# Editing a minibinder against an HxlR-type helix-turn-helix protein

The target is an HTH hxlR-type domain-containing protein from Alphaproteobacteria.

Target sequence: MEVSPALTDPTNPMHADCPGRDVFKLITGRWTLLILWSLKSGTLRFFQIRDQVEGVSERVLSSALKDLCRHGLISRHVEPSVPPKVSYSLTPCGAGLLDVMGQITGWIASELDTIEAAKRRYDES

Starting binder: GFAHIEFTEEEDARFIYFFALLQRGDLERARAAVRKVKNPDLKRYMARFARKHFGVDDFDAEV

This is the structural model for those sequences.
């Protein structure tokens, strides 16, 4: 197994030393959530994802899809038609992440009023 | 459509909260969430998103 220099660089403690940090950055991004969510119903082409994830530039979407593929969260498929058709689908890992993200956002939706009330009480004490 | 939209981290968090409320069907809290947003571009995005993906047009008056 070969360790990337970026992962072991002692001068880059924020980005290279923690593989889990890369995953954490992914799960806190709006684009990750919306892209994974768009794929919950099945396999989509690039333009279909773009249409569902409104407001994302093609450059940002292309980069996000590459990153999600690189992390094994989605699969890129090439149909050997003329011209070739490229599409994307969730992997089991990606579907699991979408479920976890849904649980986190659901918890926030249910508890935010309680949390905000607690913060106000603390700030007033 | 195809316009690039950039929101701050706080604005993204407000959208994600709104999205979670829509998934639960909690339209009253979703409406309140839109009202608390200051950025009119985010309000319009939220209303359009709800209409497109959840079939709900309750938020057009909040924009």
């Amino acid at each position: 197994m070969e360790v990337s220099p970026a992962l072991t660089d002692p001068t880059n403690p924020m980005h290279a030393d923690c593989p889990g940090r890369d995953v954490f950055k992914l799960i806190t991004g709006r684009w990750t959530l919306l892209i994974l969510w768009s794929l919950k119903s099945g396999t989509l082409r690039f333009f279909q994802i773009r249409d569902q994830v409104e407001g994302v530039s093609e450059r940002v979407l292309s980069s996000a899809l590459k990153d999600l593929c690189r992390h094994g969260l989605i699969s890129r498929h090439v149909e050997p038609s003329v011209p070739p058709k490229v599409s994307y689908s969730l992997t089991p890992c990606g579907a699991g992440l979408l479920d976890v993200m849904g649980q986190i956002t659901g918890w926030i939706a249910s508890e935010l009023d309680t949390i905000e009330a607690a913060k106000r009480r603390y700030d007033e004490s | 459509g195809f316009a690039h939209i950039e929101f701050t981290e706080e604005e993204d968090a407000r959208f994600i909260y709104f999205f979670a409320l829509l998934q639960r069907g909690d339209l009253e809290r979703a409406r309140a969430a839109v009202r608390k947003v200051k950025n009119p571009d985010l309000k319009r995005y939220m209303a359009r998103f709800a209409r497109k993906h959840f079939g709900v047009d309750d938020f057009d008056a909040e924009v």

All structures and outcomes here are computed rather than measured, and real binding may differ.

1. What does A32R do to the starting binder? It leaves predicted binding about the same. A32, in the binder's second helix, has no lasting contact with the target, and the longer arginine only grazes the target's D113. Elsewhere, the binder's R48 loses its packing and salt bridge with target E54. Opposite charges come close without a net benefit, and the starting binder remains the best design so far.

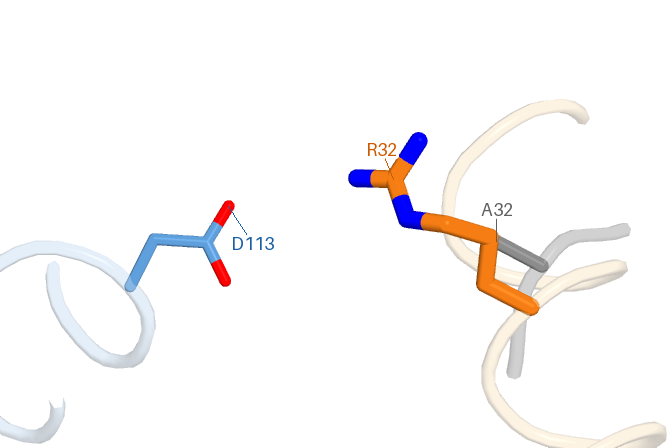
A32R near target D113, with the old side chain in gray, the new one in orange and the target's residues in blue. Only one of the repeated predictions is pictured each time, with dashes for its possible hydrogen bonds; the discussion ignores those that don't recur across predictions.

2. How does I16Y + R29Y + H53S fare? This mutant is predicted to bind more weakly and is set aside. It alters a contact in each binder helix: I16 rests against the target's L33 and T105, R29 pairs with D113 and hydrogen-bonds to the backbone of A109, and H53 lies against W37 and Q52 while bonding to the Q52 backbone. The mutant cannot be placed reliably, so its contacts are unknown. Crowding at 16, the lost charge at 29 and the lost ring at 53 are all possible causes.

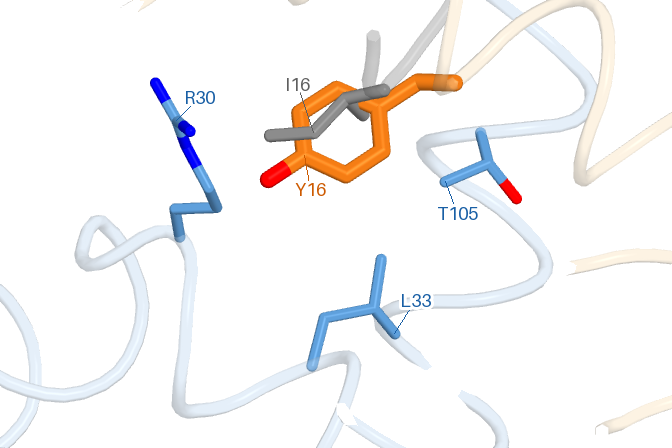
I16Y beside target R30, L33 and T105.

3. What happens with F19Y? The edit is predicted to impair binding, so phenylalanine stays. F19, in the binder's first helix, sits against the target's hydrophobic L33 and W37. Tyrosine adds only a hydroxyl, yet the prediction no longer settles on a bound arrangement. A likely reading is that this spot offers neither room nor a hydrogen-bond partner for a polar group on the ring's tip.

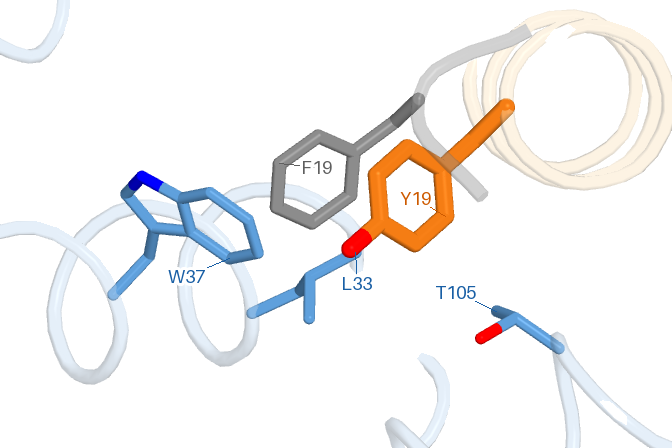
F19Y with target L33, W37 and T105.

4. Where does D12K + I16L lead? It underperforms in silico and is dropped. In the first helix, the binder's D12 forms a salt bridge with target R30, while I16 meets L33 and T105. No dependable model of the new contacts emerges. Lysine would replace an attraction with two neighboring positive charges, a plausible cost, but leucine also changes the shape at 16, and the effects cannot be separated.

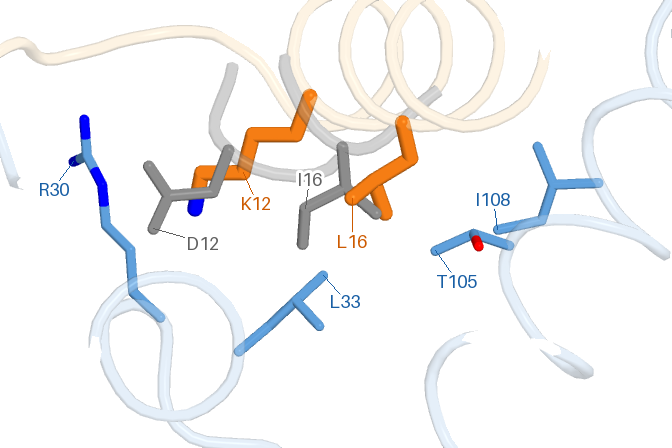
D12K and I16L with target R30, L33, T105 and I108.

5. What comes of R24M + R48Y? The pair is expected to hurt, and neither edit is kept. The binder's R24, at the end of the first helix, leans on target S110, and R48, in the third, forms a salt bridge with E54. Both replacements remove a positive charge and add hydrophobic surface, which may suit these polar partners poorly. That remains a guess, since the mutant's position on the target is uncertain.

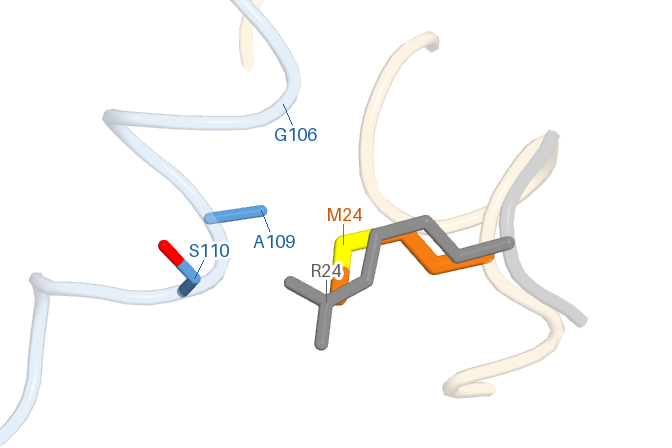
R24M near target G106, A109 and S110.

6. How does E9P + A61D compare with the best design so far? Predicted binding is essentially unchanged, and the edits are not carried forward. Position 9 lies at the start of the binder's first helix, where proline is often tolerated, and 61 is in its tail. Neither holds a contact with the target before or after, which fits the lack of effect.

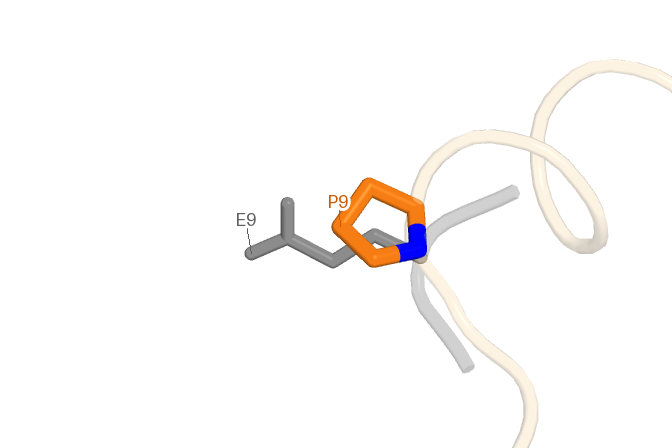
E9P, with no target residue close enough to be drawn.

7. What is the effect of Y17R + A20N? The mutant is predicted to bind more weakly and is discarded. In the binder's first helix, Y17 covers the target's I108, A109 and L112, and the small A20 sits against T105. The edits bring a charge to a hydrophobic patch and a larger, polar group to a close approach between helices. Either could be unwelcome, though there is no trustworthy bound structure to show which.

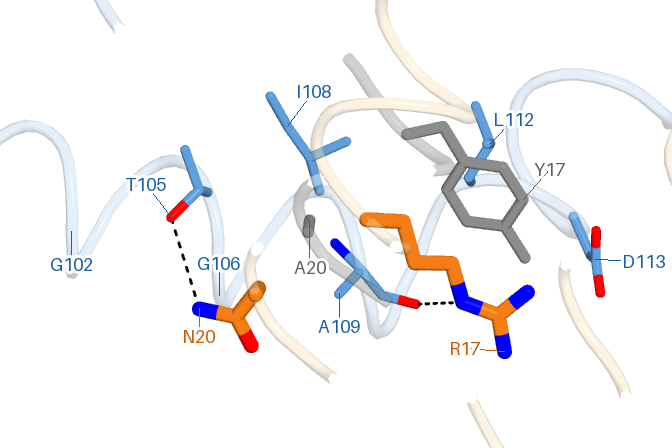
Y17R and A20N facing target T105, I108, A109, L112 and their neighbors.

8. What does A3E + A20G change? It is predicted to improve binding and becomes the best design so far. The binder's A3, in the opening loop, brushes target G55, while E3 makes no regular contact. G20 touches target T105 more lightly than alanine does. The new interactions appear elsewhere: the backbone of binder I5 and the binder's Y45 both hydrogen-bond to target R30, although binder R48 stops packing against E54. Removing a methyl group may let the helices settle differently, but neither edit is tested alone.

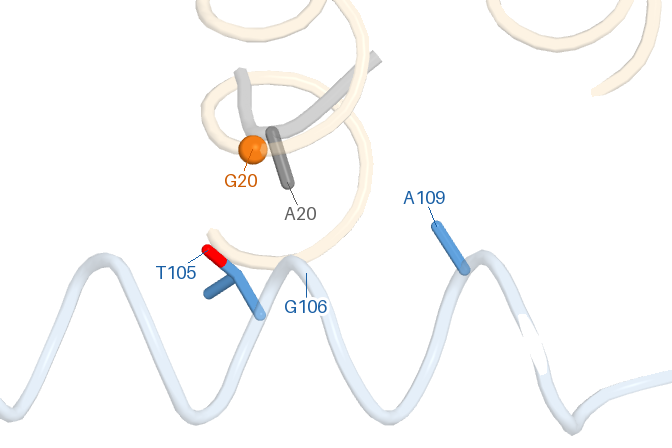
A20G opposite target T105, G106 and A109.

9. How does F15M + R29E turn out? It is predicted to bind far more weakly, so both original residues stay. F15, in the binder's first helix, lies against target R30 and L34, and methionine trades its flat ring for a flexible chain. R29 in the starting complex bonds to the target's A109 backbone and pairs with D113. Glutamate cannot donate that hydrogen bond and could repel the aspartate. These are inferences, as the mutant finds no convincing placement.

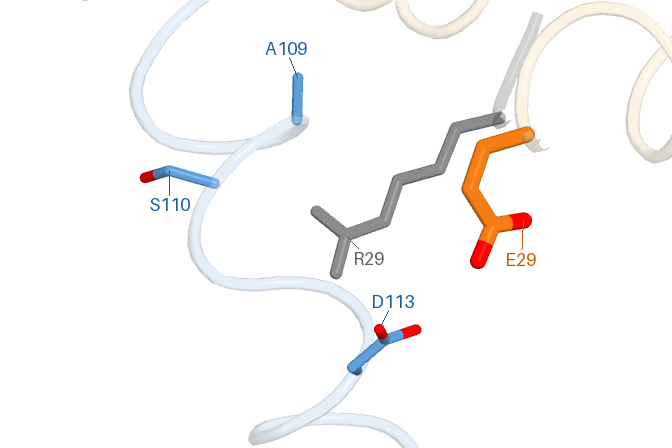
R29E near target A109, S110 and D113.

10. What follows from R48S + H53Y? This mutant underperforms the best design so far in silico and is left behind. Both edits fall in the binder's third helix, where R48 has a salt bridge to target E54 and H53 nestles against W37 and Q52, bonding to the latter's backbone. Serine gives up the charge, and the larger tyrosine may be unable to reproduce histidine's hydrogen bond. With the new contacts unresolved, the loss cannot be assigned to either.

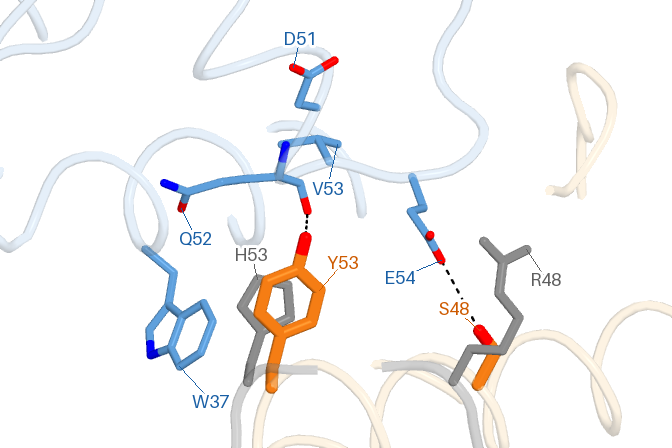
R48S and H53Y with target W37, D51, Q52, V53 and E54.

11. What does A13L + Y17F + Q23E bring? The mutant is predicted to bind more tightly, and all three first-helix edits are kept. The binder's A13 does not reach the target, but leucine rests on T28, which binder I16 now also touches. F17 stays on the hydrophobic patch, meeting target I108 and A109 where tyrosine meets I108 and L112. E23 hydrogen-bonds to target W37, which glutamine only skims. Binder I5 and L21 lose their packing with G55 and A109, respectively. Added nonpolar contact and the new bond may outweigh those losses, but the credit belongs to the set.

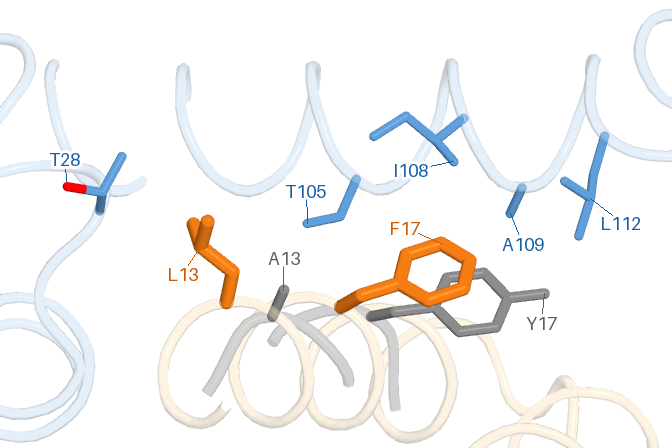
A13L and Y17F with target T28, T105, I108, A109 and L112.

12. What is the result of F49N? It outperforms the best design so far in silico and takes its place. F49, in the binder's third helix, presses against target L34 and W37, whereas asparagine only just reaches L34 and E54. Meanwhile, binder H4 gains contact with target W31 and V60, I5 returns to G55, and E23 loses its bond to W37. The local contacts do not explain the gain. Perhaps the smaller side chain lets the rest of the binder seat better.

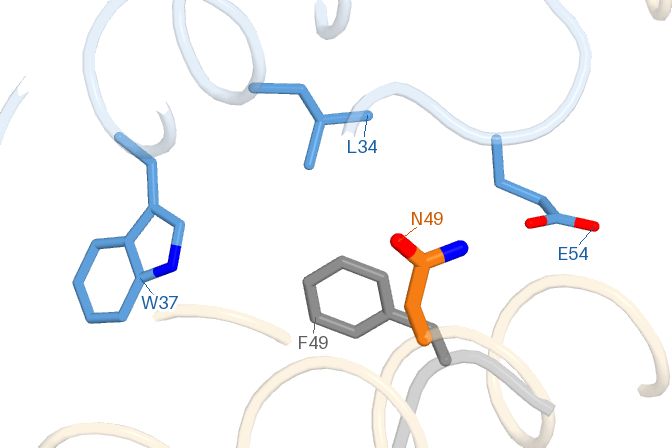
F49N beside target L34, W37 and E54.

13. What do the predictions make of Y45K + K52H? The pair is expected to hurt badly and is rejected. The binder's Y45, in the third helix, lies against target R30 and E54, hydrogen-bonding to R30 and to the E54 backbone. K52 bonds to the target's D51 backbone, touches Q52 and forms a salt bridge with E54. The mutant's own contacts cannot be read with confidence. Lysine at 45 would remove the ring and put a positive charge near R30, while the shorter, mostly neutral histidine would probably lose the salt bridge.

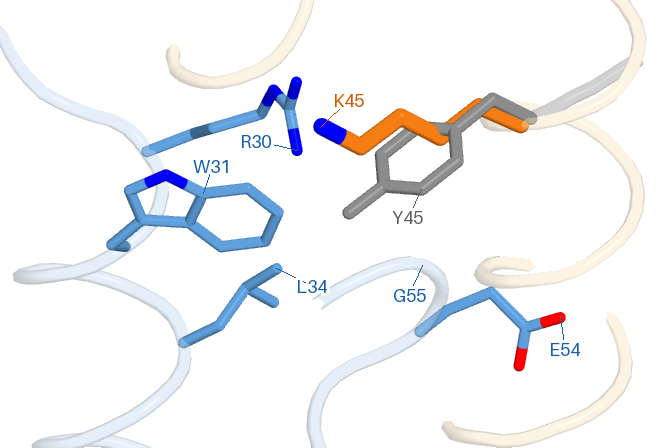
Y45K, laid onto the earlier design's pose, with target R30, W31, L34, E54 and G55.

14. How does A32R + R48S perform? It is predicted to improve binding and is adopted as the best design so far. The binder's R32 again makes only glancing contact with target D113, where alanine makes none, and S48 replaces the salt bridge to E54 with a hydrogen bond. Binder F2 now meets E54 too, and D12 gains a bond to the target's R30 backbone. Binder H4 leaves W31 and V60, and I5 loses its backbone bond to R30. A32R alone is neutral in mutant 1, which hints at a role for serine, but the binder has since changed. The result also shows that R48S, part of the weaker-ranked mutant 10, can work in different company.

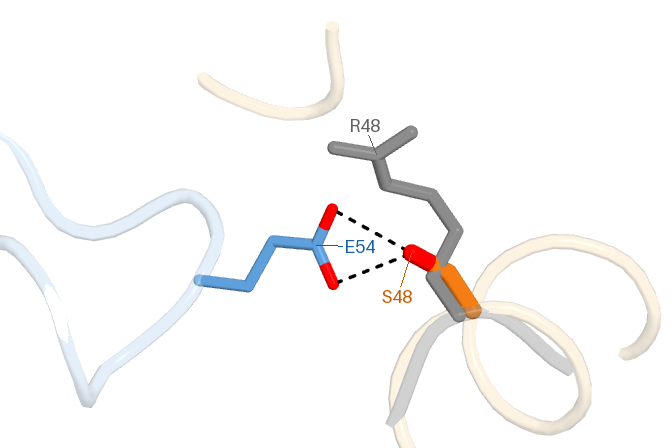
R48S next to target E54.

15. Where does E9R + E23R + F54A leave the design? The mutant is predicted to bind much more weakly and is not kept. The binder's E9 by now hydrogen-bonds to target T28, and arginine keeps a bond there while adding one to the K25 backbone. E23 has a salt bridge with target K40, which R23 gives up to lie against W37. F54, in the third helix, also rests on W37, and alanine falls short of it. The lost charge pair and aromatic contact seem the likeliest costs, though neither is isolated.

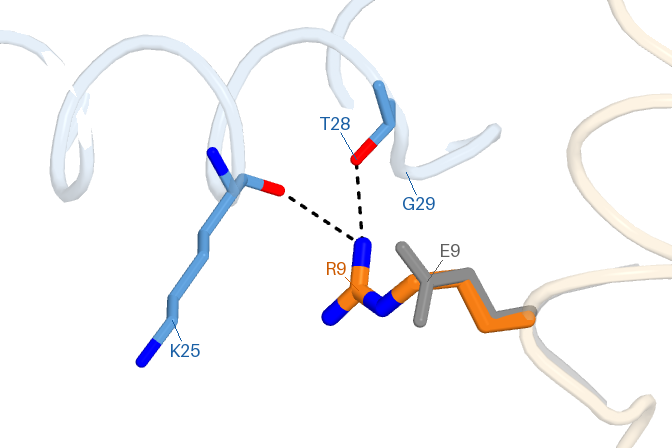
E9R with target K25, T28 and G29.

16. What difference does G1S make? Predicted binding hardly moves, and glycine stays. This is the binder's first residue, at the free end of a loop, and neither side chain choice engages the target. A small polar addition seems to have nothing to act on here.

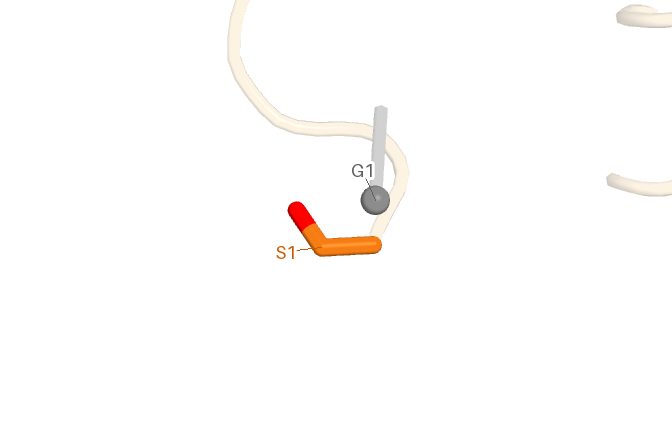
G1S, with no target residue near enough to appear.

17. What happens with I5L + K38E? The mutant is on a par with the best design so far in silico, so the edits are not retained. In the binder's opening loop, I5 only brushes target R30, while L5 bonds to it through the backbone. Position 38, in another loop, stays clear of the target with either charge, and binder K36 gains a salt bridge with target E116. These added contacts bring no clear predicted benefit.

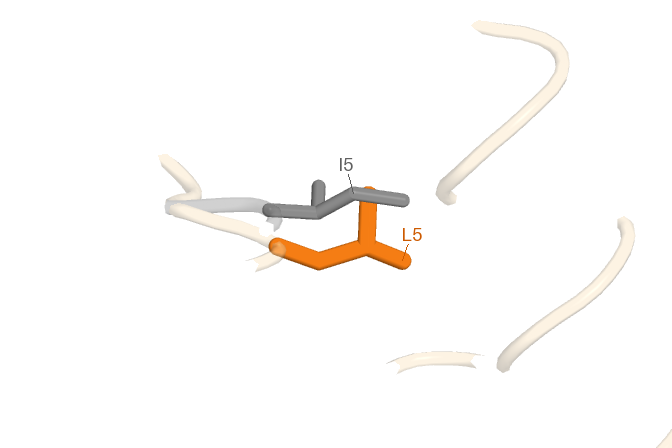
I5L, with no target residue within drawing range.

The overall best is mutant 14, which carries A3E + A13L + Y17F + A20G + Q23E + A32R + R48S + F49N. It far outperforms the starting binder in silico, and its interface is predicted with confidence.

Final binder: GFEHIEFTEEEDLRFIFFFGLLERGDLERARRAVRKVKNPDLKRYMASNARKHFGVDDFDAEV

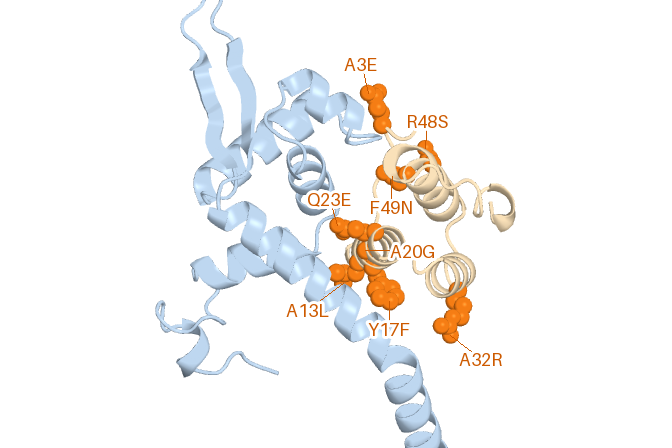
The whole final complex, with the target in pale blue, the binder in pale orange and the side chains that differ from the start as orange spheres.

So what does this target want from a binder? The predictions favor a hydrophobic face on the binder's first helix. L13 and I16 cover target T28, while F15, I16 and F19 lie along R30, L33, L34 and W37, and F17 meets T105 and I108. Position 20 does well with the very small glycine. The binder's H53 and F54 add rings against W37.

Around this core, the predictions favor matched polar partners: acidic side chains at binder 12 and 23 for target R30 and K40, tyrosine at 45 to link R30 and E54, and hydrogen-bond donors at 29, 52 and 53 for the backbones of target A109, D51 and Q52. Near E54, modest polar residues, serine at 48 and asparagine at 49, suit the final design.

The clearest thing to avoid is tyrosine in place of F19. Reversing the charge at 12, 23 or 29, placing a charge at 17 or 45, and removing the ring at 15 or 54 also accompany weaker predicted binding, although each appears only alongside other edits. Changes at 1, 38 and 61, away from the target, offer little. As F49N shows, the predictions can favor giving up a hydrophobic contact, so each edit has to be judged on the whole interface.